# A nanobody against a Chloroflexota transcriptional repressor

The starting design is a nanobody that lies across a mostly helical face of a transcriptional repressor from an unclassified Chloroflexota organism. All structures and binding changes described here are computed predictions, and none has been observed in an experiment.

Target sequence, possibly one domain of the protein: MLSKELSTTANLLTRKGIRPSYQRIRIMAYLNQSERHPTVEDIFAALSLEIPSLSKATVYNTLHTLIEAGLVRVLNIEHDAQRYDPILENHGHFRCERCGQIFNFDIDMGQINTAGLQGFQIEKKDVYFSGLCPECQKNN

Starting nanobody, numbered sequentially along the chain: QVQLQESGGGLVQAGGSLRLSCVASGRNLSDWIMVWFRQAPGKERKFVAAIKDGKIRYAESVKGRFTISRDNAKNTVHLQMNSLKPEDTAVYYCHSFRVWSTDQYWGKGTQVTVSS

Folding the sequences together gives this model.
């Protein structure tokens, strides 16, 4: 139910030291439930009808706060737009070069061999693949 | 088979008006969010206006000049654009979705060009 998701999200924000305003909760919940990898414009379009006081500045500032807290990442998979994604352990992305769709998939980040980085402080692990999705292969 | 088809774009002088239409086929979208976005060359897509269940939101840059409306019987959304400015030049896209669903549809866009 939507209210359970909002409560879960409020608790998550509080654990990360973020004051859980309604707008912050709704933005984070949208990201957690959406598999769309939205831009700022997409988030604003989705939420602005139900939250009349919402501004693009608030969306942008909230995303920045969530990124600093380690809850959200910017996807560096497209050149022309910043897309946002919740940080989920064991989670990768695949971009289809033909249709442009971005798919989530499970991956065990702990099994990625980082022995070549002995002595390095790893702050961020991202897994990206590109190629053709099953639908685009089916129509060739 | 759901399609969104925009029409009504064209070339117009600054200060002029255009009326865009977006017709949906293949599915009834009357209770979905309908959104106009626009994209100028080399820039990211920008929100213009949205409508759902009689609620309407405009981007600040178009407020007072643009009017979004919806005809559910014809599965159509309109964007009346008055007092057009050169900075309104863009491809205008119709988009439809529900917040808690992965289903979404995009139109192919219609070009609007406003000459100074």
């Amino acid at each position: 139910m939507l209210s359970k998701e909002l409560s879960t999200t409020a608790n998550l924000l509080t654990r990360k030291g973020i004051r859980p305003s309604y707008q912050r909760i709704r933005i984070m919940a949208y990201l957690n439930q959406s598999e769309r990898h939205p831009t700022v414009e997409d988030i604003f379009a989705a939420l602005s009808l139900e939250i009349p006081s919402l501004s693009k500045a608030t969306v942008y500032n909230t995303l920045h706060t969530l990124i600093e807290a380690g809850l959200v990442r910017v996807l560096n998979i497209e050149h022309d737009a910043q897309r946002y994604d919740p940080i989920l352990e064991n989670h990768g992305h695949f971009r289809c070069e033909r249709c442009g769709q971005i798919f989530n998939f499970d991956i065990d980040m702990g099994q990625i061999n980082t022995a070549g980085l002995q002595g390095f402080q790893i702050e961020k692990k991202d897994v990206y693949f590109s190629g053709l999705c099953p639908e685009c292969q089916k129509n060739n | 088979q759901v399609q969104l088809q925009e029409s009504g774009g064209g070339l117009v002088q600054a200060g002029g008006s255009l009326r865009l239409s977006c017709v949906a086929s293949g599915r009834n979208l009357s209770d979905w969010i309908m959104v106009w976005f626009r994209q100028a060359p080399g820039k990211e897509r920008k929100f213009v206006a949205a409508i759902k269940d009689g609620k309407i939101r405009y981007a600040e840059s178009v407020k007072g000049r643009f009017t979004i409306s919806r005809d559910n019987a014809k599965n159509t959304v309109h964007l009346q654009m008055n007092s057009l400015k050169p900075e309104d030049t863009a491809v205008y896209y119709c988009h439809s979705f529900r917040v808690w669903s992965t289903d979404q549809y995009w139109g192919k866009g219609t070009q609007v060009t406003v000459s100074s």

The nanobody's framework meets the target helix spanning Glu41 to Leu49. Binder Phe37 rests on Glu41 and Ala45, Phe47 covers Phe44 and Ala45, and Arg45 forms a salt bridge with Asp42. From CDR1 and CDR2, Val35 touches target Ala45, Ile33 and Ala50 meet Leu49, and Arg57 reaches the end of the helix. CDR3 stretches from Ala46 to a neighboring helix bearing Tyr30 and Gln33, and to the loop at Glu35 and Arg36.

Each trial mutates the reference, meaning the best design so far, and is judged against it. Mutations always refer to the binder.

## The CDR3 backbone and the CDR2 edge

In trial 1, under Arg98Pro, the interface is predicted to become much weaker. Binder Arg98 hydrogen bonds to target Arg36 through its backbone, and the variant has no reliable pose. Proline lacks an amide hydrogen and restricts the chain, so it may disrupt that bond or the shape of the loop.

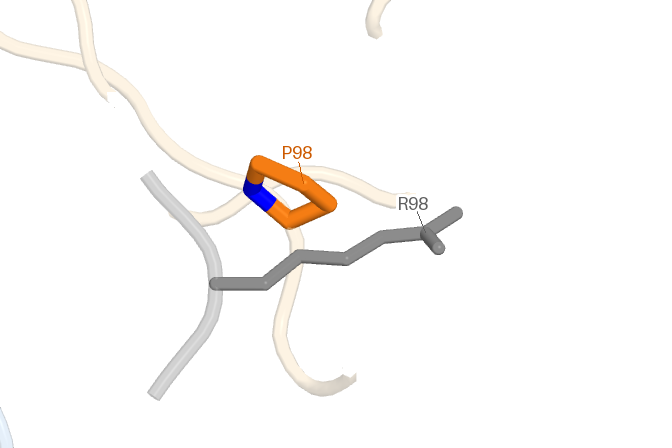
Arg98Pro overlaid on the reference pose, with the old side chain gray and the new one orange; target residues, blue in these close-ups, are too distant to appear. Throughout, dashed lines are the polar contacts of just the one model drawn; the discussion ignores those that don't recur across predictions.

In trial 2, Arg57Tyr makes predicted binding much weaker. The arginine lies against target Phe44 and Ser48 and hydrogen bonds to the backbone of Ser48, Pro52 and Leu54. With tyrosine, no convincing complex emerges. Exposed carbonyls at the end of a helix suit a flexible, positively charged donor, which a phenol probably cannot replace.

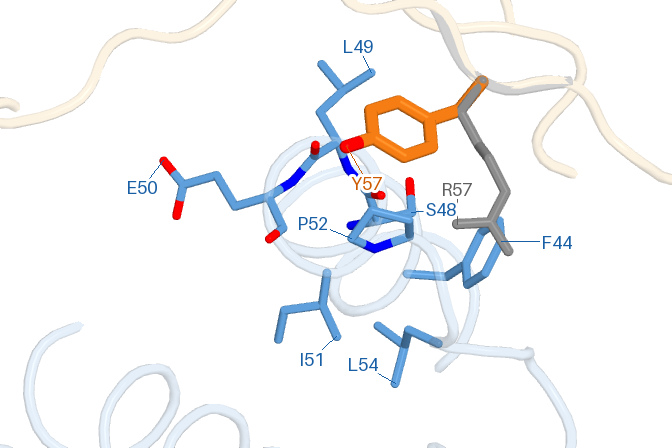
Arg57Tyr overlaid on the reference pose, near target Phe44, Ser48, Pro52 and Leu54.

Trial 3, Ile56Val, probably gives a far worse binder. Ile56 only grazes target Leu49, yet removing one carbon leaves the binder's placement uncertain. The contacts do not explain so large an effect.

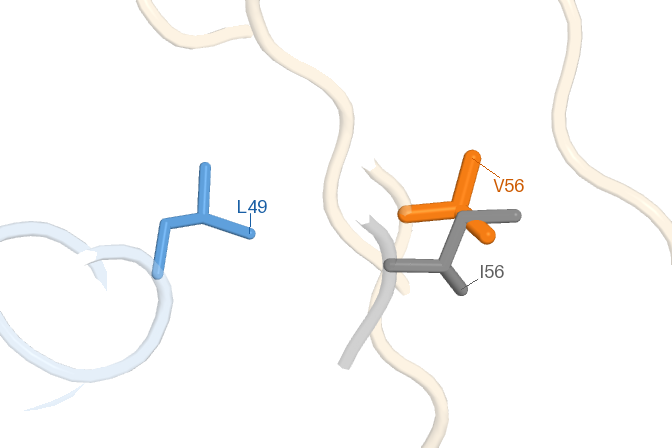
Ile56Val beside target Leu49.

## The helical face under CDR1 and CDR3

Trial 4 combines Ile33Leu, Phe97Tyr and Arg98Leu, which together seem inconsequential for predicted binding. Binder Leu33 keeps the contact with target Leu49 and adds Ala46, while Tyr97 keeps Ala46 and adds Tyr30 and Arg36. Elsewhere, binder Lys46 gains a salt bridge to Glu41, and Arg57 touches Leu49. Leu98 retains the backbone bond to Arg36, suggesting that the main chain matters more there than the charge. The extra contacts bring no net gain, and the starting design remains the reference.

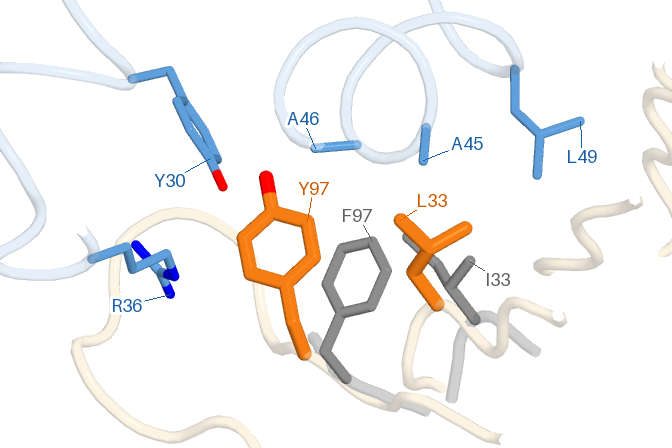
Phe97Tyr and Ile33Leu with target Tyr30, Arg36, Ala46 and Leu49.

According to the prediction for trial 5, Trp100Ser makes the binder far worse at holding the target. The indole lies on target Leu2, Ala29 and Gln33, and the serine variant has no dependable pose. Serine is probably too small to cover this surface.

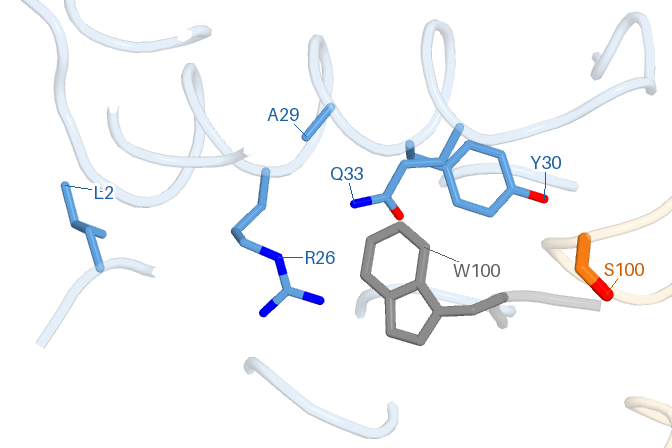
Trp100Ser near target Leu2, Ala29 and Gln33.

Under Phe97Trp, in trial 6, the modelled interface becomes much weaker. Binder Phe97 sits on target Ala46, and with tryptophan the complex is no longer well defined. A fused ring may be too bulky so close to the helix.

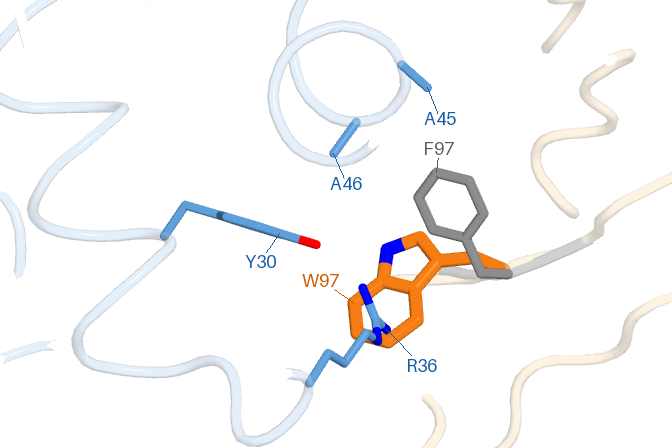
Phe97Trp overlaid on the reference pose, near target Tyr30, Arg36 and Ala46.

In trial 7, Trp100Leu makes computed binding much weaker. The tryptophan's fit against target Leu2, Ala29 and Gln33 again gives way to an uncertain pose. Hydrophobicity alone appears insufficient, and the site may need the reach and flat face of a ring.

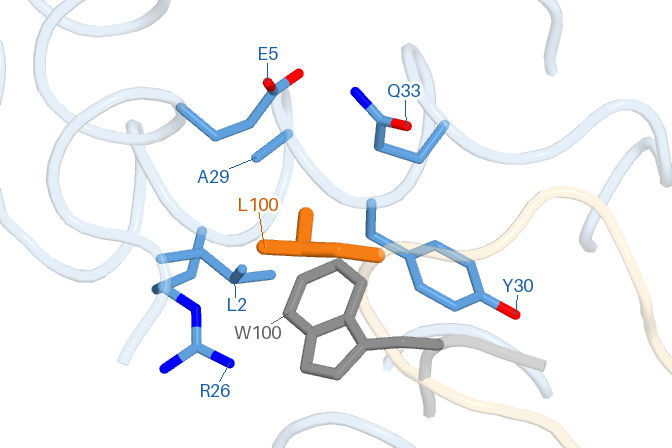
Trp100Leu near target Leu2, Arg26, Ala29 and Gln33.

Trial 8, with Ile56Glu, Phe97Tyr and Thr102Gly, probably yields a far worse binder. The original residues touch target Leu49 (lightly), Ala46 and Glu35, respectively, and the variant cannot be placed with confidence. Tyr97 is accommodated in trial 4, so suspicion falls more on the new charge at 56 or the missing side chain at 102, though neither is isolated.

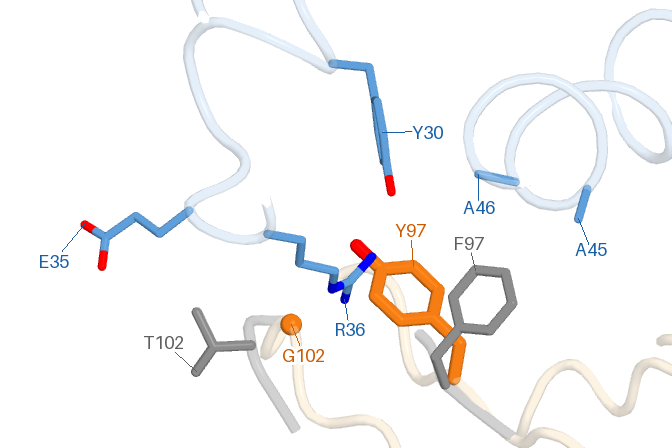
Phe97Tyr and Thr102Gly overlaid on the reference pose, near target Glu35, Arg36 and Ala46.

## The rim around target Gln33 and Glu35

In trial 9, Thr102Gln seems favorable to predicted binding. Threonine simply leans on target Glu35, whereas glutamine keeps that contact and hydrogen bonds to the backbone of Gln33 and Glu35. Binder Phe97 also comes to touch Arg36. The longer polar side chain plausibly reaches backbone groups that threonine cannot. This variant becomes the reference.

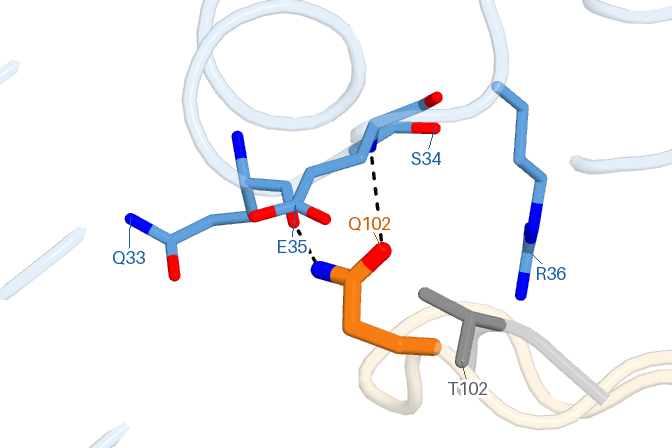
Thr102Gln beside target Gln33, Ser34, Glu35 and Arg36.

Trial 10 introduces Val35Ile, Arg57Tyr and Gln102Ile, and the prediction is a binder much worse at holding the target. No trustworthy pose remains. Isoleucine adds bulk where binder Val35 meets target Ala45, and at 102 it cannot make glutamine's hydrogen bonds. Arg57Tyr is already damaging alone, however, so we learn little about either isoleucine.

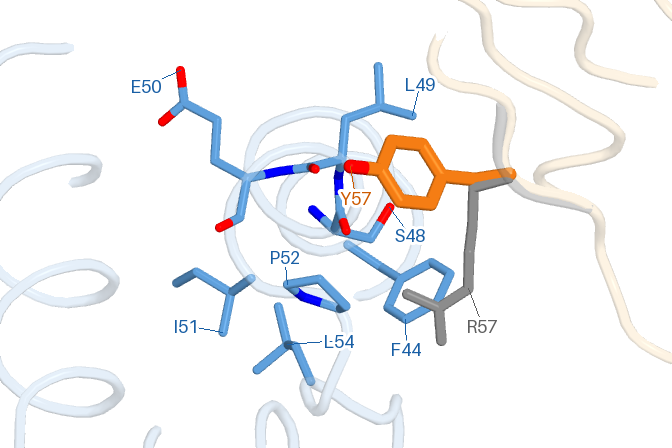
Arg57Tyr overlaid on the reference pose, with target Phe44, Ser48, Leu49 and Pro52.

Under Phe97Leu, Trp100Tyr and Gln102Lys, in trial 11, the interface is expected to become stronger. Binder Leu97 keeps target Ala46 but lets go of Arg36. Tyr100 leaves the tryptophan's patch of Leu2, Ala29 and Gln33 to lie against Arg26 and hydrogen bond with it. Lys102 gives up glutamine's bonds and only brushes Gln33, Glu35 and Arg36.

The new link to Arg26 is an attractive explanation, since tyrosine offers an arginine both a ring and a hydroxyl, but the credit belongs to the set. All three mutations carry forward into the new reference.

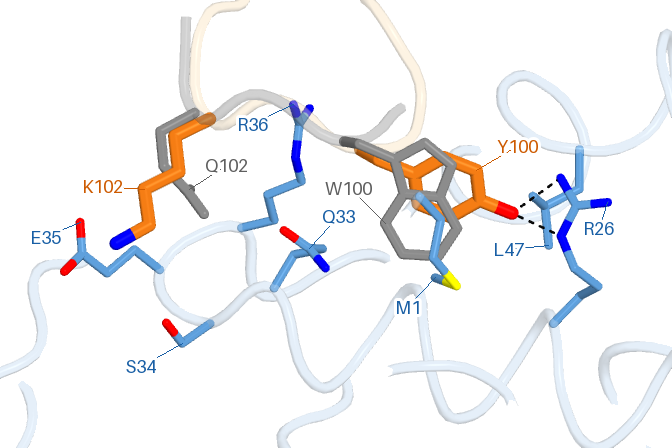
Trp100Tyr and Gln102Lys with target Arg26, Gln33, Glu35 and Arg36.

## Around target Ala46 and Leu49

In trial 12, Ile51Arg, Leu97Asp and Ser101Leu make predicted binding much weaker. In the reference, binder Ile51 is at the fringe of target Leu49, Leu97 sits on Ala46, and the backbone of Ser101 bonds to Arg36. The variant has no clear pose. Charges in place of two hydrophobic residues could disturb the interface or the nanobody itself, but the effects cannot be separated.

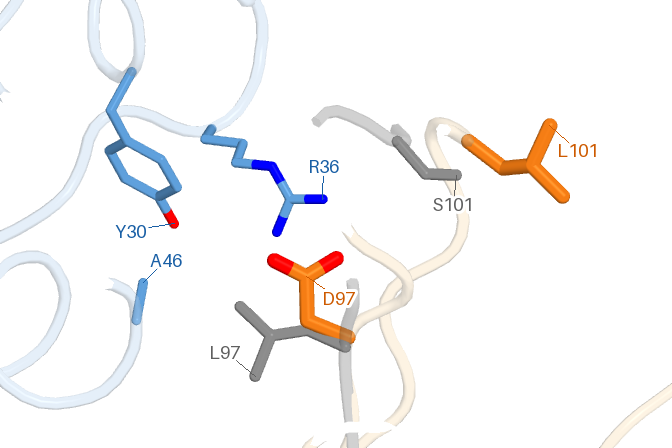
Leu97Asp and Ser101Leu overlaid on the reference pose, near target Tyr30, Arg36 and Ala46.

Trial 13, combining Ala50Asn, Arg57Asp and Val99Leu, is likely a far worse binder. Binder Ala50 normally touches target Leu49, Val99 fits against Tyr30 and Leu47, and Arg57 bonds to the backbone of Pro52 and Leu54. The mutant's position is unresolved. Aspartate cannot donate those bonds, which fits the result for tyrosine, although crowding at 50 or 99 may contribute.

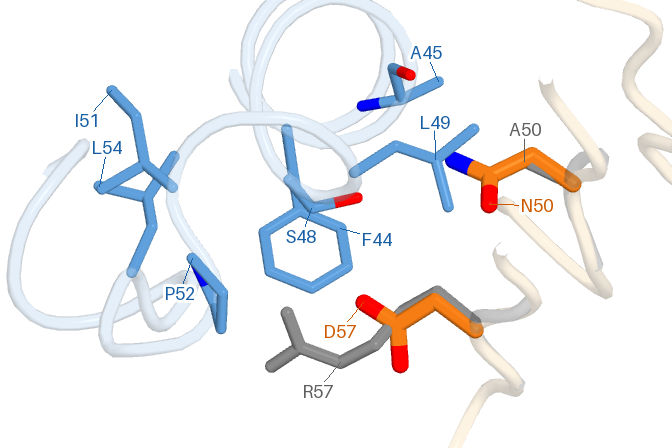
Arg57Asp and Ala50Asn overlaid on the reference pose, near target Phe44, Leu49, Pro52 and Leu54.

In trial 14, Ile33Met, Ile56Glu and Leu97Phe seem strongly unfavorable to modelled binding. Binder Met33 keeps target Leu49 but loses Ala46, and Val35 loses Ala45. Glu56 stays as peripheral as the isoleucine, while Phe97 adds Arg36 to its Ala46 contact and Arg57 gains Leu49. CDR1 may fit the helix less closely, though these modest shifts do not fully explain the drop.

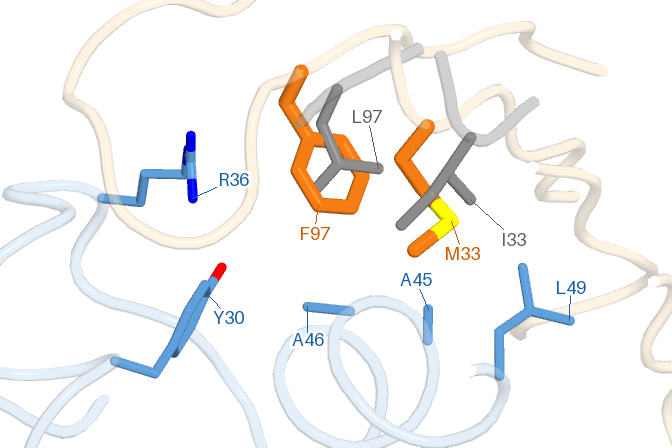
Ile33Met and Leu97Phe with target Arg36, Ala45, Ala46 and Leu49.

According to the prediction for trial 15, Ile33Ala, Tyr100Phe and Ser101Ala leave the binder far worse at holding the target. Binder Ala33 loses target Ala46 and scarcely reaches Leu49, and Val35 again loses Ala45. Phe100 abandons Arg26 for the patch of Leu2, Ala29 and Gln33, which suggests that the hydroxyl holds tyrosine at Arg26. Ala101 no longer keeps the backbone bond to Arg36. Any of these losses could matter.

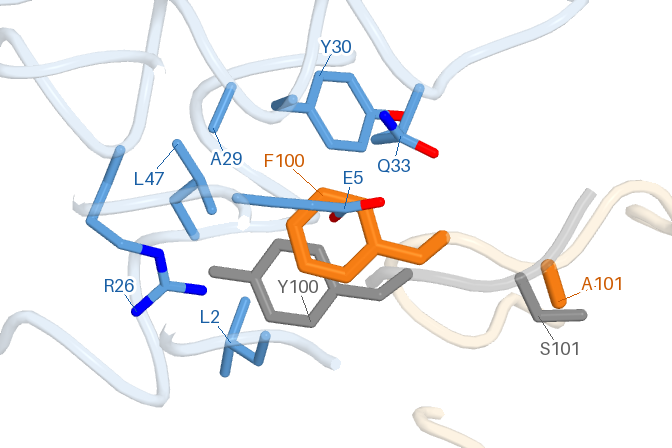
Tyr100Phe and Ser101Ala near target Leu2, Arg26, Ala29 and Gln33.

Under Ile33Trp, in trial 16, the computed interface becomes much weaker. The isoleucine nestles against target Ala46 and Leu49, whereas tryptophan leaves no credible pose. The indole probably overfills a space suited to isoleucine or leucine.

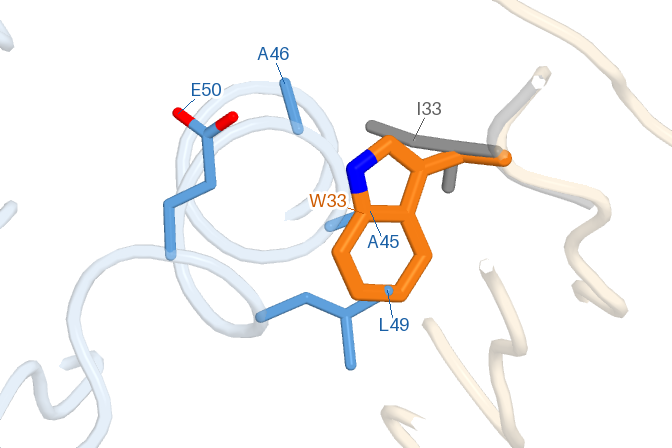
Ile33Trp overlaid on the reference pose, near target Ala45, Ala46, Leu49 and Glu50.

In trial 17, Leu97Lys makes predicted binding weaker. Lysine touches target Ala46 just as leucine does, so the contacts alone do not account for the loss. Its charge may be poorly accommodated in a largely nonpolar spot near target Arg36.

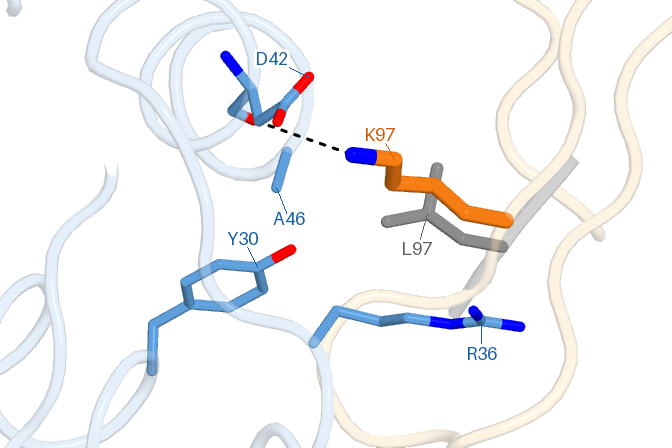
Leu97Lys with target Tyr30, Arg36, Asp42 and Ala46.

## What the target wants

The best design overall comes from trial 11 and differs from the start by Phe97Leu, Trp100Tyr and Thr102Lys. It is predicted to bind far better than the starting nanobody, with moderate confidence in the modelled interface.

Final sequence: QVQLQESGGGLVQAGGSLRLSCVASGRNLSDWIMVWFRQAPGKERKFVAAIKDGKIRYAESVKGRFTISRDNAKNTVHLQMNSLKPEDTAVYYCHSLRVYSKDQYWGKGTQVTVSS

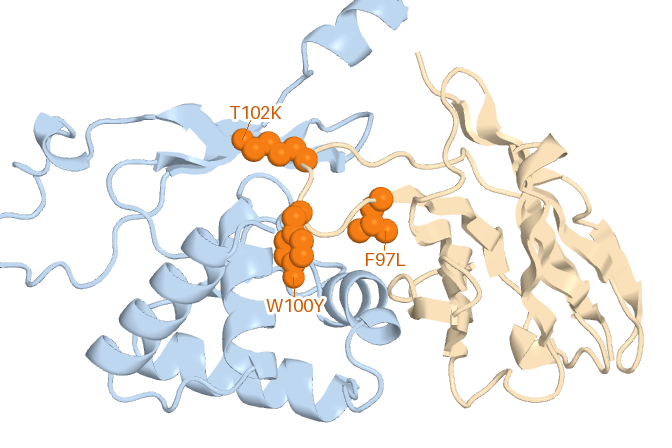
The final complex, with the target pale blue, the binder pale orange and the side chains that differ from the start as orange spheres.

The predictions favor a close, nonpolar fit over target Ala45, Ala46 and Leu49, supplied by binder Ile33, Val35, Ala50 and Leu97. Position 33 suits a medium, branched side chain, and 97 accommodates leucine or, in some backgrounds, a single ring. Tryptophan is disfavored at both, as is charge at 97. The framework's Phe37 and Phe47, and its salt bridges from Arg45 to target Asp42 and Lys46 to target Glu41, support this core, though no trial mutates them.

At the end of that helix, the predictions favor keeping binder Arg57 to hydrogen bond with the target backbone, along with its neighbor Ile56, whose role is unexplained. In CDR3, they favor Val99 against target Tyr30 and backbone bonds from 98 and 101 to target Arg36, with no proline at 98. Position 100 appears to need an aromatic ring rather than serine or leucine, and the best design uses tyrosine to engage target Arg26. Position 102 seems to prefer a long polar side chain, with glutamine helping on its own and lysine supported only in combination.